A tyrosine on a helix of UPF0297 protein CD630_12830 lay in the middle of the site, with loops from both chains of an antibody Fv gathered around it. All the structures and outcomes described here were computed, and none was measured at the bench.

Target sequence: MEKDLDYTMKFEGIPEDRMSVGDTIDFVYKALVEKGYNPINQIIGYLLSGDSSYITSHKNARAIIKKFERDEILEEVITHYLNRK

Starting Fv: VH: EVQLVESGAEVKKPGSSVKVSCKASGDTSSSLLFSWVRQAPGQGLEWMGGIDSTFGIINYAQKFQGRVTITADESTSTAYMELSSLRSEDTAVYYCARIESTRLRSGSYAYFMGVWGQGTTVTVSS VL: QSALTQPASVSGSLGQSVTISCTGSSSNIGIDNSVSWYQQHPGKAPNLMIYDTNRASGVSNRFSGSKSGNTASLTISGLQAEDEADYYCSSSEVDPDDVFGGGTKLTVL

Folding the sequences together gives this model.
């Protein structure tokens, strides 16, 4: 039980340099919601423009999303959607 | 070279609405990325909201949420700000500004209000 | 809640230097945030002076911007009478969402 909680907390507390693309999208989404923005609109603005100023610097989300190329992020989203039933 | 021209001064009664326009002219190939900033007499600058019409992003300052509506018309390169339920404390100069961004050497972006309109004086009095 | 904090006023004599500070948090003045500075003379629209640490086009090299931690600074050297104005810092959380400091009145003695 506590070992599972440790793994869960470690997973949610994963250092920035070990986050997957999916972890990154989730983290950035949550950071934008915490600041009161519409996260879908802001993420779309970033993906289409390449301008990371669309992503909040709250909790370092701006730097975190830049660790992956935009096409890597798009590939993950498209692949996930197409594999959804 | 971009210039921003705002609509003329207005005198309004409490409870009414005002809609200020901001037309960009000159080199207007850039996206419509605008900010609205007001300044009450003897007071500082107060950000009201902004729009990125290219991506349909509109953000409002919490203080004005529910009373302000910001729109843009890409075909005429014009932004609009409408403030409803006016009160005497809404008496101010209303500026539009074009938001610009540039990539810094660090890879981060700087974004700033590079071009400002002349300001629109709105007076709310009974 | 937490806006950008500027001193209400600063003063300096002709020919001297002054520094105006702008303090925020890591979410608005941090490593990946930039701060811009605006000069406003009475009755006129604000004018961009500094974006991050760069001077805007046409701005005298007497104006310089710097940033350290969560504090940005505007330094004006060789003070001249026309430098007497209000100065505002500004930063963006996201594009578009901006916040201004309360402004600093510069008096040239």
């Amino acid at each position: 039980m506590e070992k599972d909680l440790d793994y869960t907390m470690k997973f949610e507390g994963i250092p920035e340099d070990r986050m997957s693309v999916g972890d990154t999208i989730d983290f950035v989404y949550k950071a934008l919601v915490e600041k009161g923005y519409n996260p879908i609109n802001q993420i779309i603005g970033y993906l289409l423009s390449g301008d990371s100023s669309y992503i909040t610097s709250h909790k370092n989300a701006r730097a975190i999303i830049k660790k992956f190329e935009r096409d890597e992020i798009l590939e993950e989203v498209i692949t996930h959607y197409l594999n959804r039933k | 070279e971009v210039q921003l021209v705002e609509s003329g001064a207005e005198v309004k009664k409490p409870g009414s609405s005002v809609k200020v326009s901001c037309k960009a002219s000159g080199d207007t190939s850039s996206s419509l990325l605008f900010s609205w900033v007001r300044q009450a007499p003897g007071q500082g600058l107060e950000w009201m909201g902004g729009i990125d019409s290219t991506f349909g992003i509109i953000n409002y300052a919490q203080k004005f949420q529910g009373r302000v509506t910001i729109t843009a018309d890409e075909s005429t390169s014009t932004a609009y700000m409408e403030l409803s339920s006016l009160r005497s404390e809404d008496t101010a100069v209303y500026y539009c500004a074009r938001i610009e961004s540039t990539r810094l050497r660090s890879g981060s972006y700087a974004y700033f209000m590079g071009v400002w309109g002349q300001g629109t004086t709105v007076t709310v009095s009974s | 809640q937490s806006a950008l904090t500027q001193p209400a006023s600063v003063s300096g004599s002709l020919g001297q230097s002054v520094t105006i500070s702008c303090t925020g948090s890591s979410s608005n003045i941090g490593i990946d945030n930039s701060v811009s500075w605006y000069q406003q003379h009475p009755g006129k629209a604000p004018n961009l002076m500094i974006y991050d640490t760069n001077r805007a086009s046409g701005v005298s090299n007497r104006f310089s911007g710097s940033k350290s931690g969560n504090t940005a600074s505007l330094t004006i050297s060789g003070l001249q009478a026309e430098d007497e104005a209000d100065y505002y810092c500004s930063s963006s959380e996201v594009d578009p969402d901006d916040v201004f400091g309360g402004g600093t009145k510069l008096t040239v003695l």

Numbering runs sequentially along each chain, not by an antibody scheme. Binder residues are marked heavy or light, and all others belong to the target. At the start, heavy CDR2 and light CDR3 flanked that tyrosine, Tyr54, while heavy CDR3 lay by Asp51 and Ser53, and light CDR1 by Ser57, Arg62 and Lys66. Each design was compared with the baseline, meaning the best design up to that point.

Upon light Asp95Leu, the complex was predicted to form far more readily. The aspartate, in CDR3, had held a negative charge close to Asp51. Leucine kept the backbone hydrogen bonds to Gln42 and Ser53 and added packing against Tyr54, so relief of repulsion and a better nonpolar fit probably both helped. This design became the baseline.

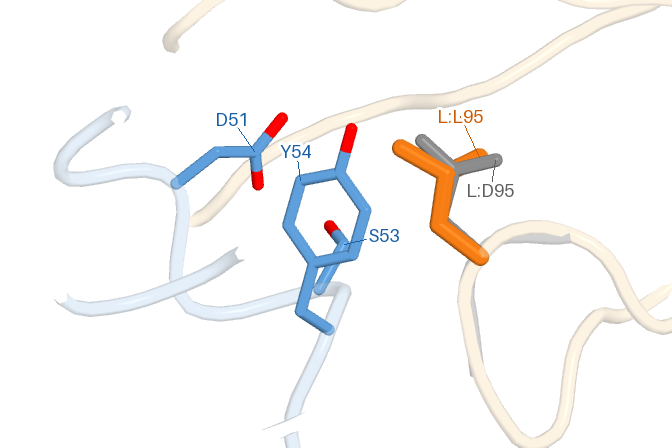
Light Asp95Leu beside Asp51, Ser53 and Tyr54, with the old side chain in gray, the new one in orange and target residues in blue. These views use one predicted model apiece and draw its polar contacts as dashes; the description keeps to bonds found in a majority of the models.

The heavy Asp52Glu mutant was classified by the prediction as strongly affinity-reducing. In CDR2, aspartate had hydrogen-bonded to Tyr54 and rested against it, whereas glutamate only grazed it. Neighboring residues also lost contacts with Tyr37, Asn41 and Gln42. Since the charge was unchanged, the extra length was the likely problem.

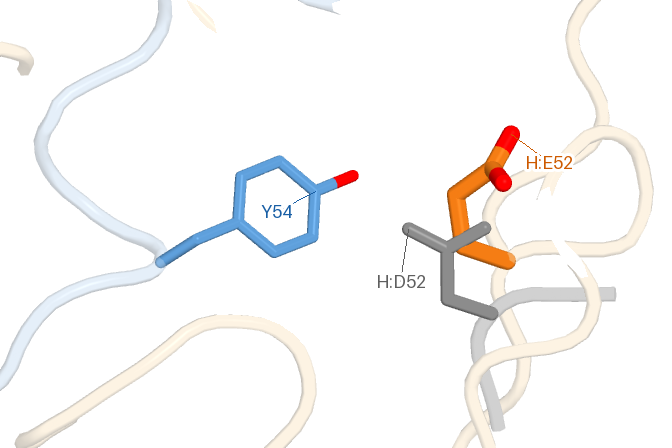
Heavy Asp52Glu next to Tyr54.

The variant combining heavy Gly107Tyr and heavy Tyr109His was an affinity-reducing change in the model. In CDR3, the new tyrosine made a backbone hydrogen bond to Ser52, and histidine bonded to Asp51 where its predecessor had bonded to the Gly50 backbone. Heavy CDR2, however, lost contacts with Asn41, Gln42 and Gly45, which may have outweighed the gains. Neither mutation was kept.

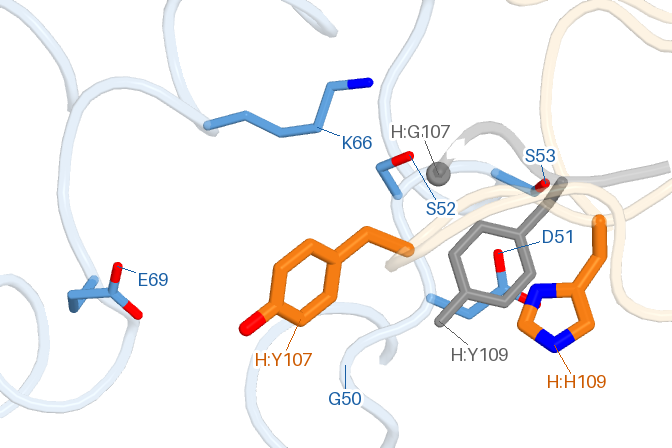
Heavy Gly107Tyr and Tyr109His with Gly50, Asp51, Ser52 and Lys66.

With light Val94Ala, the complex was expected to form less readily. This CDR3 valine had nestled among Tyr37, Gln42, Tyr54 and Thr56, but alanine reached only Tyr37. A new salt bridge from light Glu93 to Lys35 apparently could not make up for the underfilled space.

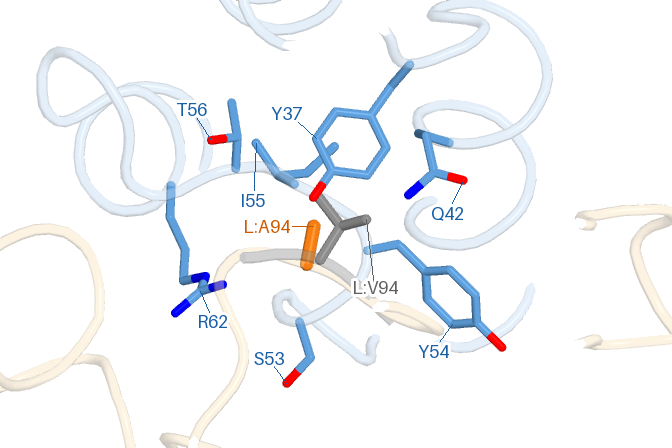
Light Val94Ala among Tyr37, Gln42, Tyr54 and Thr56.

The double mutant heavy Phe55Tyr and light Ser27Phe was classed as reducing predicted affinity. In heavy CDR2, tyrosine still lay against Leu48, Ser49 and Tyr54 but no longer against Gly45. In light CDR1, the backbone hydrogen bond to Ser57 gave way to a glancing contact. Either mutation could have been responsible.

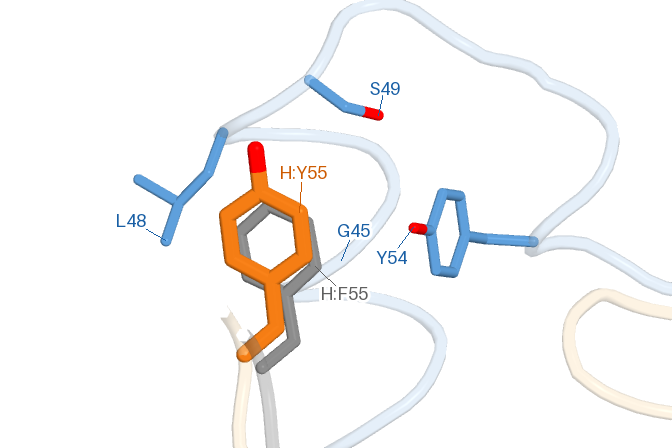
Heavy Phe55Tyr with Gly45, Leu48, Ser49 and Tyr54.

In the modelled complex, light Asp32Gly was an affinity-enhancing change, and it was carried forward. The CDR1 aspartate had made a salt bridge with Lys66 and a backbone hydrogen bond to Arg62, while glycine made no lasting contact, so the result was not obvious from the contacts. Light Ile31 did settle against Ser57, suggesting that glycine's flexibility let the loop sit better.

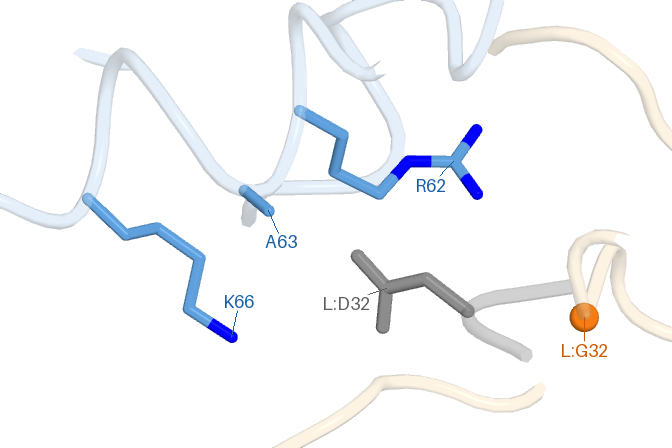
Light Asp32Gly near Arg62, Ala63 and Lys66.

Upon light Leu95Phe, the computed complex formed far less readily. Phenylalanine made the same contacts as leucine, but heavy CDR2 lost packing against Tyr54 and Gln42 and its hydrogen bond to Asn41. The ring may have been too bulky for both chains to stay seated, despite new contacts from heavy Tyr111.

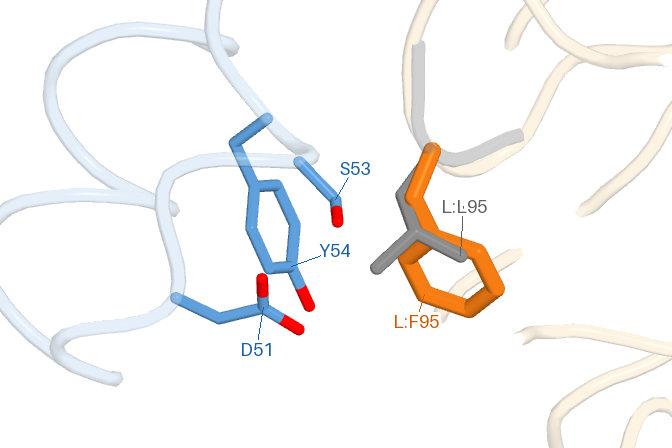
Light Leu95Phe beside Asp51, Ser53 and Tyr54.

The mutant carrying heavy Tyr111Thr and light Leu95Ile was predicted to be affinity-enhancing and became the baseline. Threonine, in heavy CDR3, hydrogen-bonded to Ser53, where the tyrosine had had no stable contact in the preceding baseline. Isoleucine preserved leucine's contacts, and light Glu93 gained a bond to the Ser57 backbone. The threonine bond was a plausible contributor, but neither mutation was tested alone.

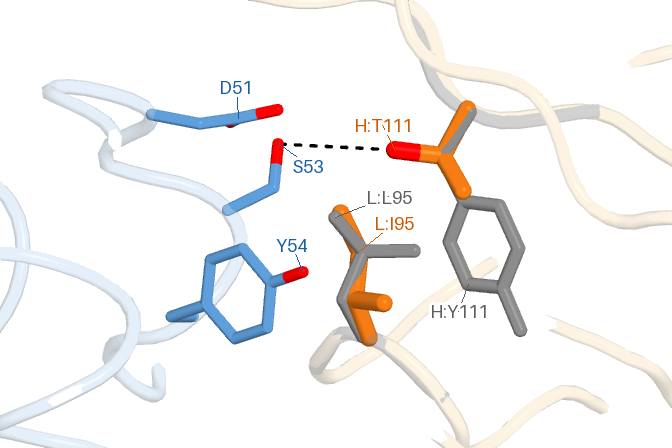
Heavy Tyr111Thr and light Leu95Ile with Asp51, Ser53 and Tyr54.

Light Asp97Met was an affinity-neutral change in the prediction and was not kept. Methionine maintained this CDR3 position's packing against Tyr37 without the aspartate's hydrogen bond. Light Glu93 bonded to Tyr37 instead, perhaps compensating, though it gave up contacts with Lys35 and Ser57.

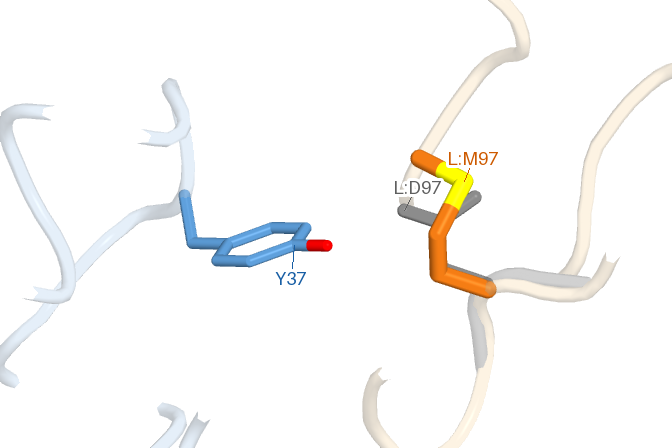
Light Asp97Met next to Tyr37.

After light Glu93Asp, the complex was predicted to form about as readily as before. The shorter CDR3 side chain gained salt bridges to Lys35 and Arg62 and further hydrogen bonds to Tyr37 and Ser57, while heavy Thr111 lost its bond to Ser53. The richer polar network may have only repaid that loss and the cost of shedding water. The baseline kept glutamate.

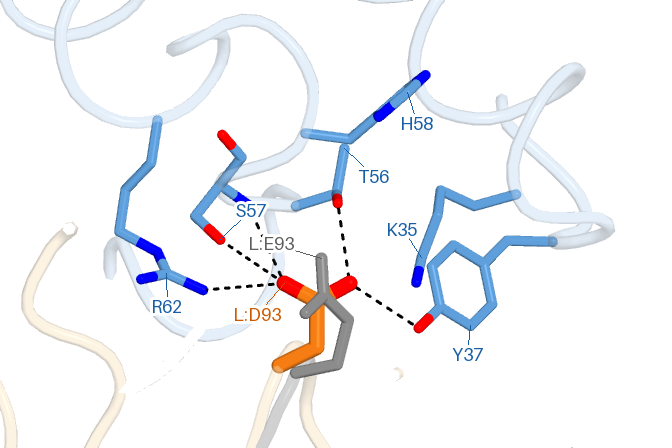
Light Glu93Asp among Lys35, Tyr37, Thr56, Ser57 and Arg62.

For the heavy Tyr109Asp mutant, the computed classification was affinity-neutral. Tyrosine had lain against Gly50 and Asp51 and bonded to the Gly50 backbone. Aspartate bonded to Ser52 instead but brought a like charge near Asp51, and the bond from heavy Thr111 to Ser53 disappeared. Gains and losses seemed to cancel, and tyrosine stayed.

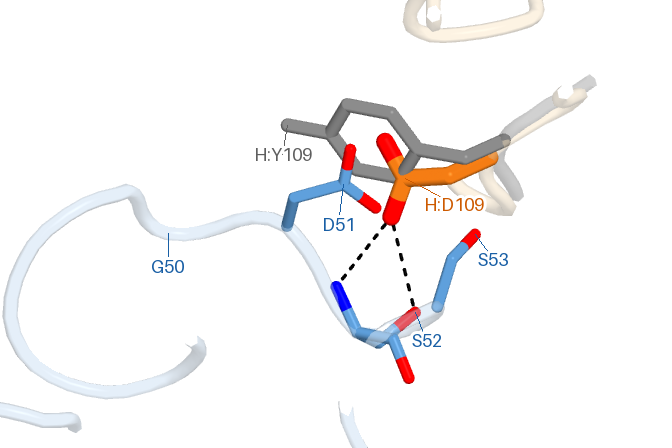
Heavy Tyr109Asp with Gly50, Asp51, Ser52 and Ser53.

The heavy Phe55Thr variant was modelled as a strongly affinity-reducing change. Phenylalanine had covered the helical surface formed by Gly45, Leu48, Ser49 and Tyr54, whereas threonine merely brushed Gly45 and Leu48. Heavy Asp52 also lost its packing against Tyr54. A glycine in a helix leaves a shallow hollow, which a flat ring probably filled much better than a small polar side chain.

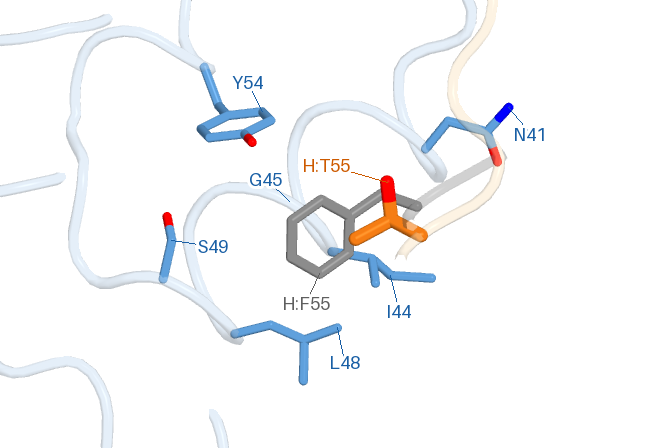
Heavy Phe55Thr facing Gly45, Leu48, Ser49 and Tyr54.

Upon light Ile31Asn, the complex was expected to form about as readily, and the baseline stood. The CDR1 isoleucine had touched Ser57 and Asn60. Asparagine let go of Asn60 but added a hydrogen bond to the Ser57 backbone, apparently an even trade.

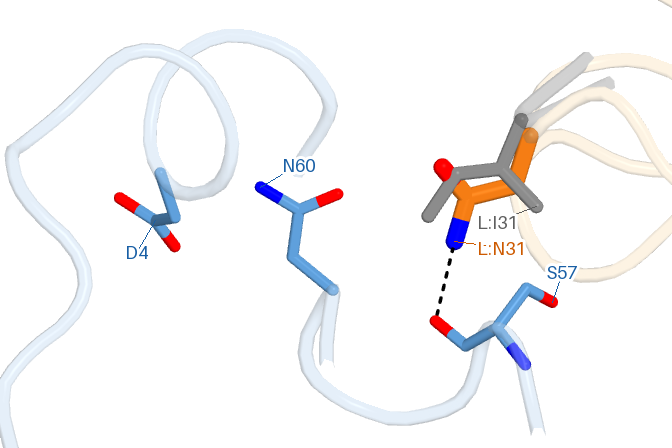
Light Ile31Asn near Asp4, Ser57 and Asn60.

The light Ile31Asp mutant was classified as neutral for predicted affinity and was not adopted. Aspartate retained only the packing against Ser57. With nonpolar, amide and acidic side chains faring alike, the Asn60 contact appeared to matter little.

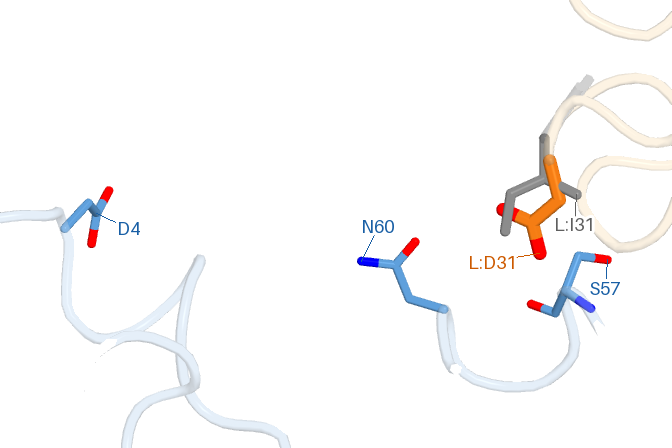
Light Ile31Asp near Asp4, Ser57 and Asn60.

In the computed complex, light Ile95Tyr was an affinity-reducing change. Tyrosine held on to Ser53 and Tyr54, but its backbone no longer bonded to Gln42, and light Val94 also lost contact with Gln42. As with phenylalanine, an aromatic ring seemed too large for this position.

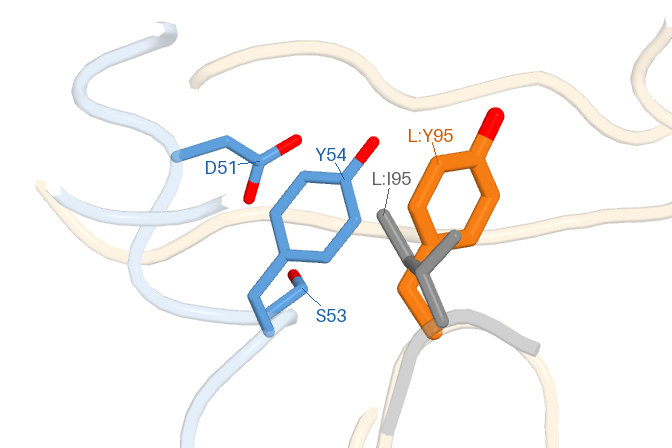
Light Ile95Tyr beside Asp51, Ser53 and Tyr54.

With heavy Phe55Thr and heavy Tyr109Lys together, the complex was predicted to form far less readily. Threonine touched Leu48 and hydrogen-bonded to Tyr54 but lost Gly45 and Ser49, and the neighboring CDR2 contacts shifted. Lysine exchanged the Gly50 contacts for a salt bridge with Asp51. Given the result for heavy Phe55Thr alone, the missing ring was the likely cause, and the salt bridge did not rescue it.

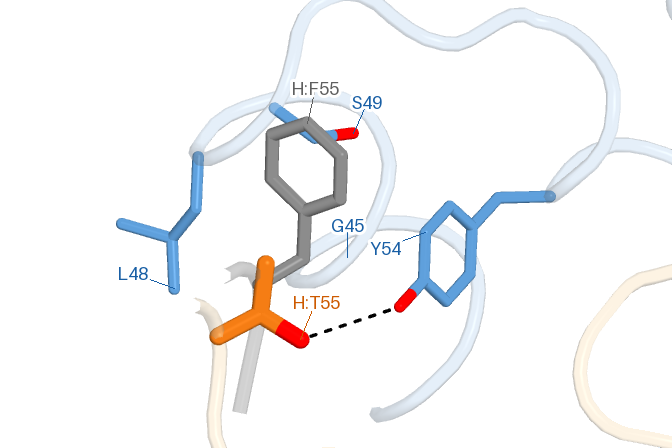
Heavy Phe55Thr with Gly45, Leu48, Ser49 and Tyr54, the old binder laid onto the new pose.

The mutant pairing heavy Asp52Glu with heavy Phe55His was classed by the model as affinity-reducing. This time glutamate kept the hydrogen bond and packing with Tyr54, while histidine covered Gly45 and Leu48 but not Ser49 or Tyr54. The drop was milder than for heavy Asp52Glu alone on an earlier baseline. The smaller ring may have left room for glutamate, but the two effects could not be separated.

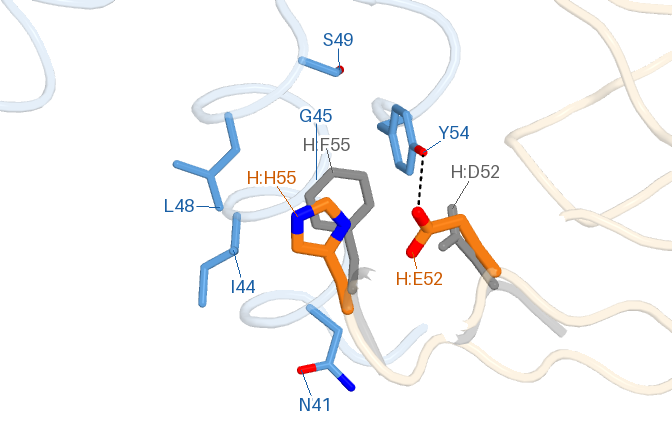
Heavy Asp52Glu and Phe55His with Gly45, Leu48, Ser49 and Tyr54.

Heavy Gly107Tyr on its own was predicted to be an affinity-neutral change and was not kept. Like glycine, the tyrosine only skimmed Lys66. This suggested that the earlier loss with heavy Tyr109His came from the histidine or from the combination, although the baseline had since changed.

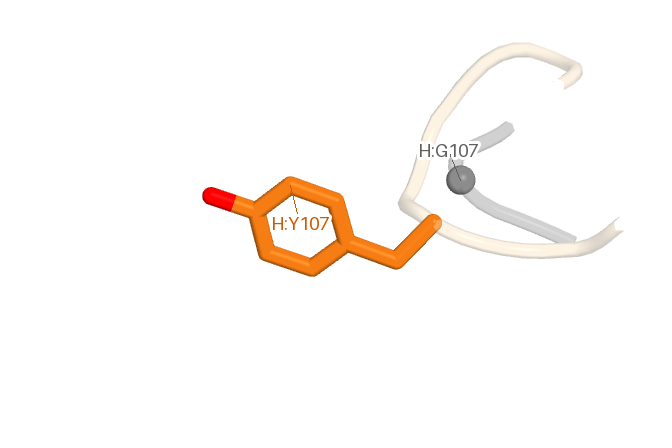
Heavy Gly107Tyr, with no target residue near enough to be drawn.

The best design overall was the baseline established by heavy Tyr111Thr and light Leu95Ile. It differed from the start by heavy Tyr111Thr, light Asp32Gly and light Asp95Ile, and it was predicted to bind far better, with a confidently modelled interface.

Final Fv: VH: EVQLVESGAEVKKPGSSVKVSCKASGDTSSSLLFSWVRQAPGQGLEWMGGIDSTFGIINYAQKFQGRVTITADESTSTAYMELSSLRSEDTAVYYCARIESTRLRSGSYATFMGVWGQGTTVTVSS VL: QSALTQPASVSGSLGQSVTISCTGSSSNIGIGNSVSWYQQHPGKAPNLMIYDTNRASGVSNRFSGSKSGNTASLTISGLQAEDEADYYCSSSEVIPDDVFGGGTKLTVL

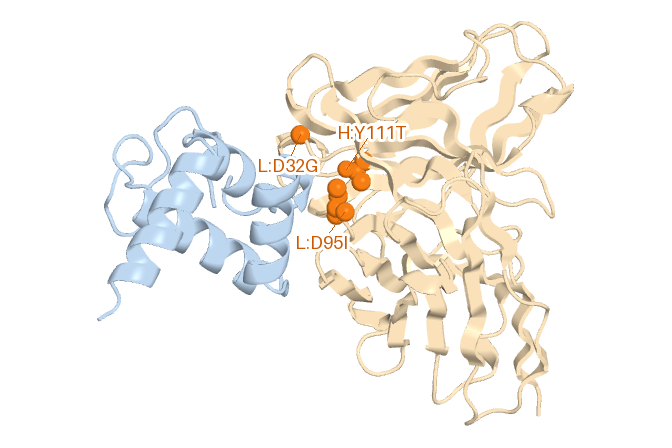
The whole final complex, with the target in pale blue, the binder in pale orange and the side chains that differ from the start as orange spheres.

The predictions favored a binder that enclosed Tyr54 with closely fitting side chains from both chains. In heavy CDR2, that meant phenylalanine at heavy 55 over Gly45, Leu48 and Ser49, and a short aspartate at heavy 52 to hydrogen-bond with Tyr54. In light CDR3, it meant valine at light 94 and a branched aliphatic residue, leucine or isoleucine, at light 95, whose backbone bonded to Gln42 and Ser53. Glycine was preferred to aspartate at light 32, and threonine at heavy 111 was favored in company with light Ile95.

Light 31, 93 and 97 and heavy 107 and 109 tolerated the single mutations tried, and extra polar contacts there brought no predicted gain. The things to avoid, by these predictions, were an acidic or aromatic residue at light 95, a much smaller side chain at heavy 55 or light 94, and a longer acid at heavy 52.